# Minibinder edits against Immunity protein 53

The target is Immunity protein 53 from Bacteroidota.

Target sequence: MNNIFEWLVNWFNSNCDGDWEHENGIKIYTVSNPGWFISIGLRDTPLEDKIIESELIEKSDDDWYFYGIKSAKFEASGDTNKLIFLLTKFKELVEAAATERL

Starting binder: SDFDFEGLLEFLQTLLKRFPGFPIVIELERDGTFTVYPADGASAEERDEIVEIAREFGLPIVLRPLAERRS

Predicted complex (target, then binder):
Amino acid sequence: MNNIFEWLVNWFNSNCDGDWEHENGIKIYTVSNPGWFISIGLRDTPLEDKIIESELIEKSDDDWYFYGIKSAKFEASGDTNKLIFLLTKFKELVEAAATERL
Amino acid sequence: SDFDFEGLLEFLQTLLKRFPGFPIVIELERDGTFTVYPADGASAEERDEIVEIAREFGLPIVLRPLAERRS
């Protein structure tokens, strides 16, 4: 299971209980910059109270991203080549939170 | 499988190139499928094009109006 989308599906399903997914969906948007915006709900997960201040990292007009956590949401954006990168950042945060709770 | 990763990425990048004028929302479903929501102004031809592109990449998507997102 090395596919980030397969990991994401499994993580999402591990949190579903018939109600959670109505408040805590995974949304991927196309944006006109061009690029991606990602929003993932974190309520009732180990990341719910995490705060990560977002900061735009811009190396060029076509090499930029930001991500952060606040108000129980992971929010991220980046250029057209950043989708996998940003989802991988989310996975790293989830895995770090799981280790921290041990 | 490879189609879950590479096919989906190529599909999404193709949508960015073909439909730069409106946002497209993609939601993950409990059964592991992806529902695609074109913006409210998408034409029938544009919706048909999205389905055809998904077929080219071998992706089983569900296309739904954005107004039907969340029951």

Nothing was measured in a lab: the structures and the effect of every edit are computational predictions.

## Helix 1, the strands and the tail

Step 1 made the binder edits L12->Y/G32->F/R70->H, which, per the model, probably lowered affinity. They sat in helix 1, strand 2 and the tail loop. Neither this variant nor the starting binder had a reliable placement on the target, so contacts offered no explanation.

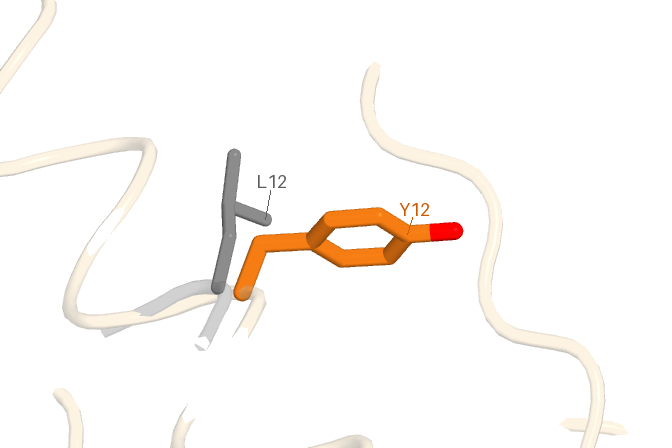
L12->Y, with the old binder overlaid on the new pose and no target residue near enough to draw; close-ups show old side chains gray, new ones orange and target residues blue. Here and below, any dashes link polar atoms that lie close in one sampled model; the description keeps to bonds found in a majority of the models.

Step 2 examined Q13->R, and predicted binding was diminished. The edit put a positive charge on helix 1, but the binding mode remained too uncertain to show why that hurt.

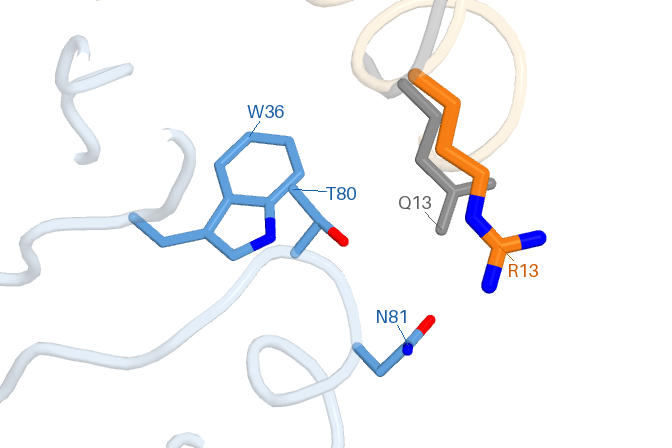
Q13->R with target W36, T80 and N81.

Step 3, I26->R, was classed as affinity-reducing in the prediction. A hydrophobic residue well suited to strand 1 became long and charged, again without a dependable pose to interpret.

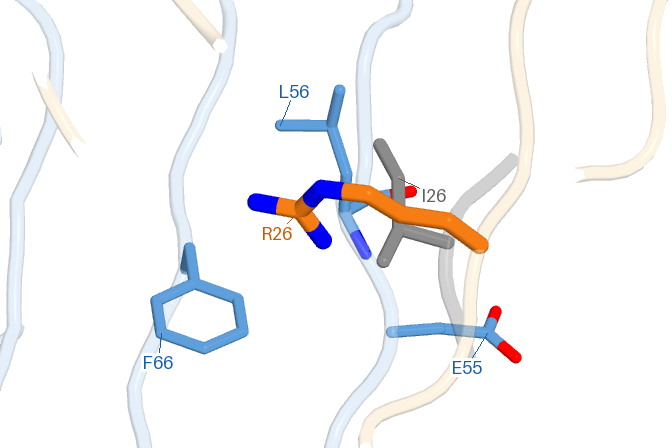
I26->R with target E55, L56 and F66, the old binder overlaid on the new pose.

With L12->T/I24->V in step 4, the modelled association seemed to deteriorate. Both side chains shrank, in helix 1 and strand 1 respectively, and the docking stayed unresolved.

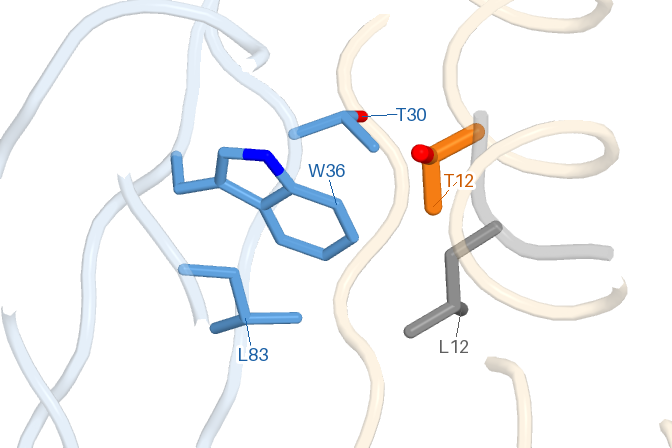
L12->T with target T30, W36 and L83.

In silico, step 5's F5->E/R69->Y was expected to lower affinity. Helix 1 traded an aromatic ring for an acid, while the tail gained a ring. No trustworthy contacts emerged, and the starting binder remained the parent sequence.

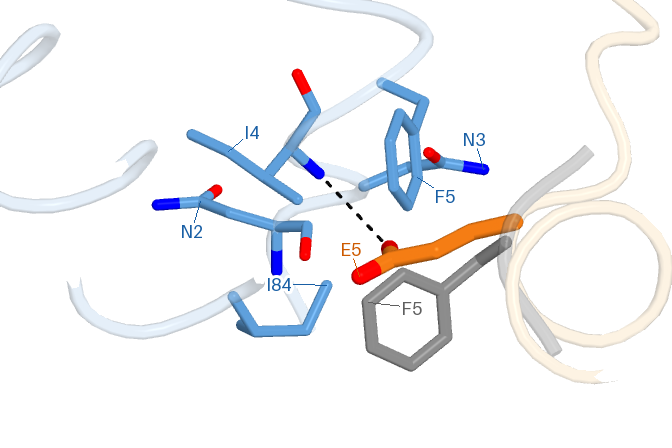
F5->E with target N2, N3, I4, F5 and I84.

Step 6 introduced S71->N, which the model suggested boosted affinity. The binder now had a credible pose, although its new terminal asparagine only grazed target H22, too little to explain the gain. N71 entered the parent sequence.

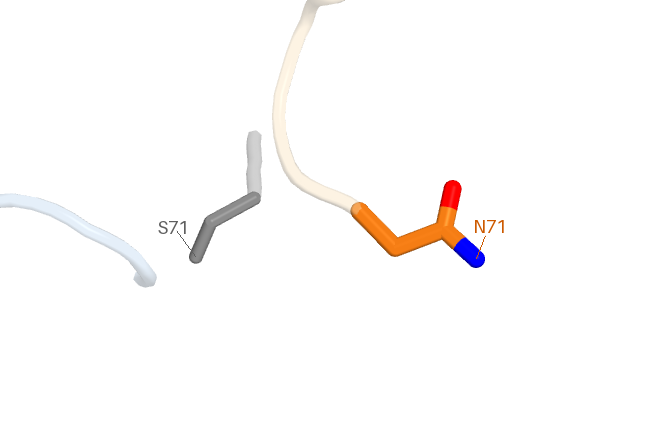
S71->N, the old binder overlaid on the new pose, with no target residue near enough to draw.

## Around target W36 and the strand edge

Step 7 examined Q13->Y/R70->T, and predicted binding was greatly diminished. Binder Q13 had brushed target W36 and T80, and binder R70 had brushed target H22. Afterwards the pose was no longer reliable. A bulky ring may have fitted poorly beside W36, but the edits were not separated, and both were dropped.

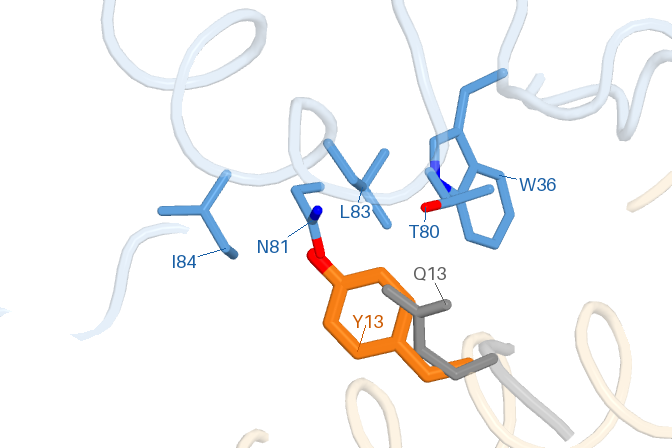
Q13->Y with target W36, T80, N81, L83 and I84.

Step 8, L16->Q/R30->K, came out as affinity-enhancing in the prediction. In helix 1, Q16 kept the leucine's packing against target T30, W36 and T80 and added a hydrogen bond to the backbone of target G35. In the loop after strand 1, K30 retained the arginine's contact with target C16 and salt bridge to target E21, while its backbone gained a hydrogen bond to target N13. Either new bond could have helped, and both edits were kept.

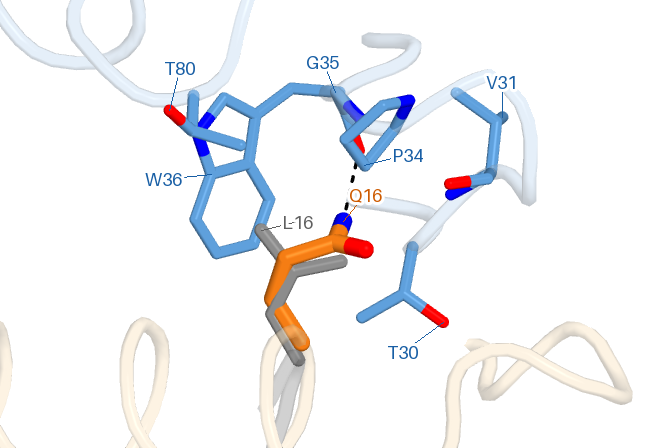
L16->Q with target T30, V31, P34, G35, W36 and T80.

With I26->V in step 9, the modelled association seemed to hold. Both residues paired with target I28 through a hydrogen bond between backbones, which plausibly made the missing methyl group unimportant. The parent sequence kept I26.

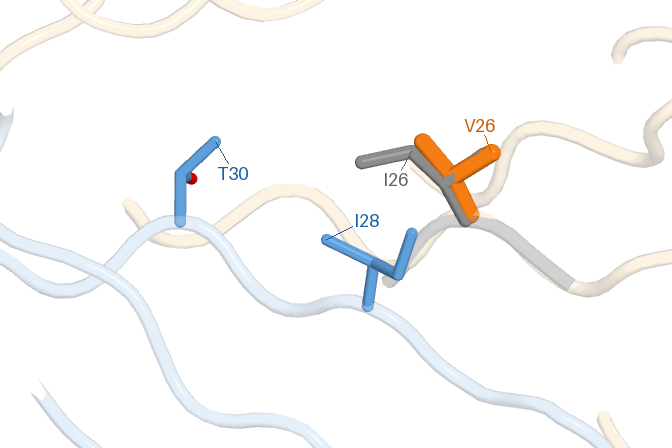
I26->V with target I28 and T30.

## The hydrophobic face around target F5 and I28

In silico, step 10's L9->I was expected to lower affinity sharply. Binder L9 had rested against target I84, whereas the variant could not be placed with confidence. Isoleucine branches right beside the backbone and may have suited this helical position poorly. L9 stayed.

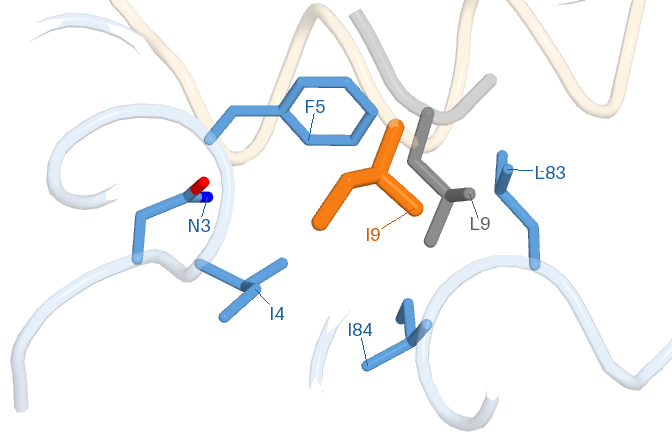
L9->I with target N3, I4, F5, L83 and I84.

Per the model, L28->F in step 11 probably boosted affinity. The leucine in strand 1 had touched target V9 and I26. Phenylalanine preserved those contacts and the backbone pairing with target I26, and also reached target L8, F12 and I28. The larger ring apparently filled this hydrophobic patch more completely, and it was carried forward.

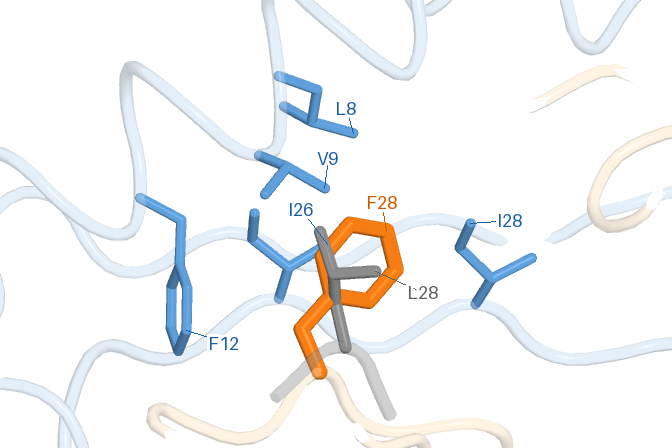
L28->F with target L8, V9, F12, I26 and I28.

Step 12 examined D4->N/L9->E, and predicted binding was enhanced. Binder position 4, in the opening loop, made no consistent target contact before or after. Binder E9 lay against target F5 and I84, as L9 did by then, presumably using the nonpolar stem of its side chain. Like leucine and unlike isoleucine, glutamate has no branch beside the backbone and favors helices. That might explain its tolerance, but the contacts did not explain the gain. Both edits joined the parent sequence.

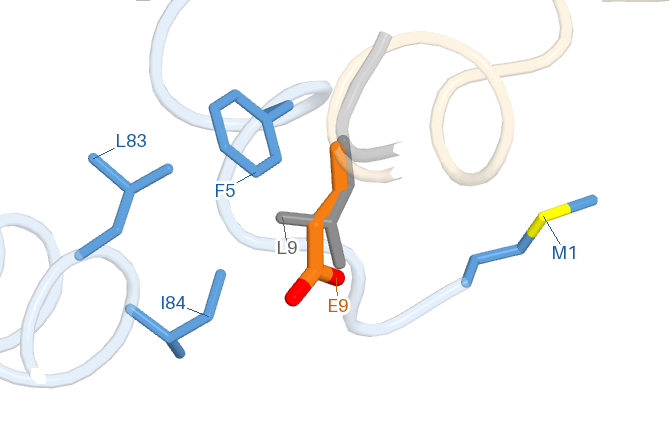
L9->E with target M1, F5, L83 and I84.

Step 13, L12->I, was classed as strongly affinity-reducing in the prediction. Binder L12 had nestled among target F5, I28, W36 and L83, and its isomer left no dependable pose. This suggested a pocket sensitive to shape as well as hydrophobicity. The earlier losses with tyrosine and threonine were consistent with that, though both came with other edits and uncertain poses. L12 was retained.

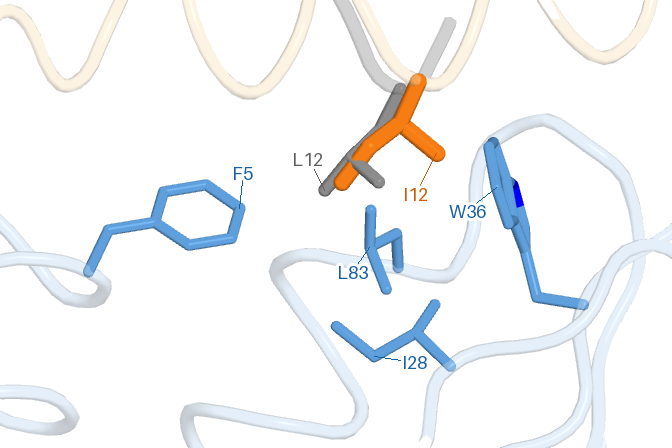
L12->I with target F5, I28, W36 and L83.

## Target K27, Y29 and the interface rim

With R69->F in step 14, the modelled association seemed to improve. The arginine in the binder's tail had sat near the like charge of target K27. Phenylalanine instead packed against target K27 and Y29, so relief of repulsion and new nonpolar contact could both have contributed. The edit was kept, although binder F5 lost its contact with target N3.

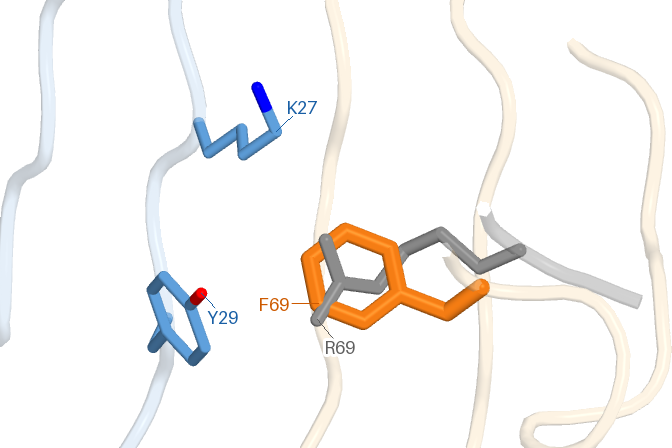
R69->F with target K27 and Y29.

In silico, step 15's F22->K/I26->V/G32->N was expected to raise affinity. Binder loop residue F22 had skimmed target T30 and S32, and K22 skimmed only T30. Binder V26 maintained the backbone pairing with target I28. In strand 2, N32 formed a hydrogen bond to target N13, where glycine had made no lasting contact. Meanwhile binder F3 lost its packing on target V9, and binder E27 lost its salt bridge to target K27. The new hydrogen bond was a plausible contributor, since I26->V alone had been neutral, but it was not isolated. All three edits were kept.

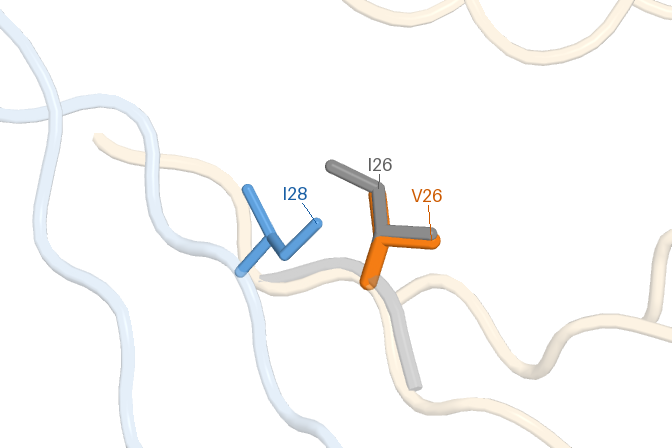
I26->V with target I28.

Per the model, F5->Y/P23->M/E29->Q in step 16 probably left affinity about the same. Binder Y5 covered target F5, E6 and V9 just as phenylalanine had. In the loop, P23's faint contacts with target T30 and S32 gave way to M23 packing on target Y29, and the backbone of binder K22 gained a hydrogen bond to target T30. Binder Q29, like E29, only grazed target F12. The added contacts brought no clear benefit, and the edits were not adopted.

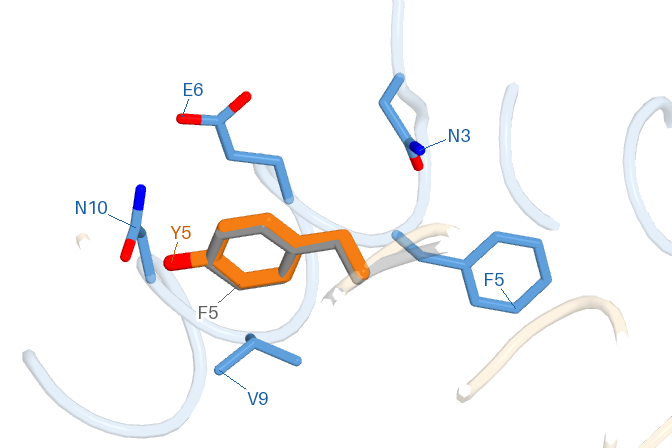
F5->Y with target N3, F5, E6, V9 and N10.

## What the target wants

The best design came from step 15, with a confidently modelled interface and far better predicted binding than the start.

Final binder: SDFNFEGLEEFLQTLQKRFPGKPIVVEFEKDNTFTVYPADGASAEERDEIVEIAREFGLPIVLRPLAEFRN

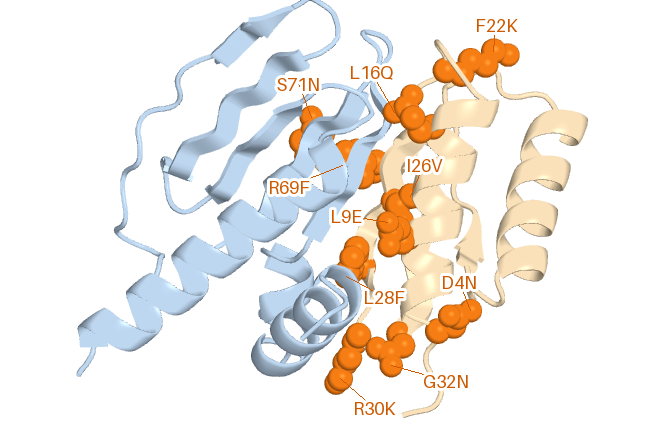
The final complex, with the target pale blue, the binder pale orange and side chains that differ from the start as orange spheres.

The predictions favored a helix and a strand sharing the target's hydrophobic face. On the binder's helix, an aromatic residue at position 5 covered target F5, E6 and V9, L8 leaned on target F5, and leucine at 12 fitted among target F5, I28, W36 and L83. Position 9 accepted leucine or glutamate beside target I84. Glutamine at 16 combined packing on target W36 with a hydrogen bond to target G35.

On the binder's strand, the backbones of positions 24, 26 and 28 paired with target T30, I28 and I26. Isoleucine or valine served at 26, while 28 favored phenylalanine. Binder V25, E27 and F69 covered target Y29 and K27, with the uncharged ring preferred over arginine at 69. At the rim, binder K30 touched target C16 and binder N32 bonded to target N13, though neither edit was tested alone.

The predictions argued most strongly against isoleucine at binder positions 9 and 12, and also against a positive charge beside target K27. On less certain structural evidence, they disfavored arginine at binder positions 13 and 26, and possibly tyrosine at 13.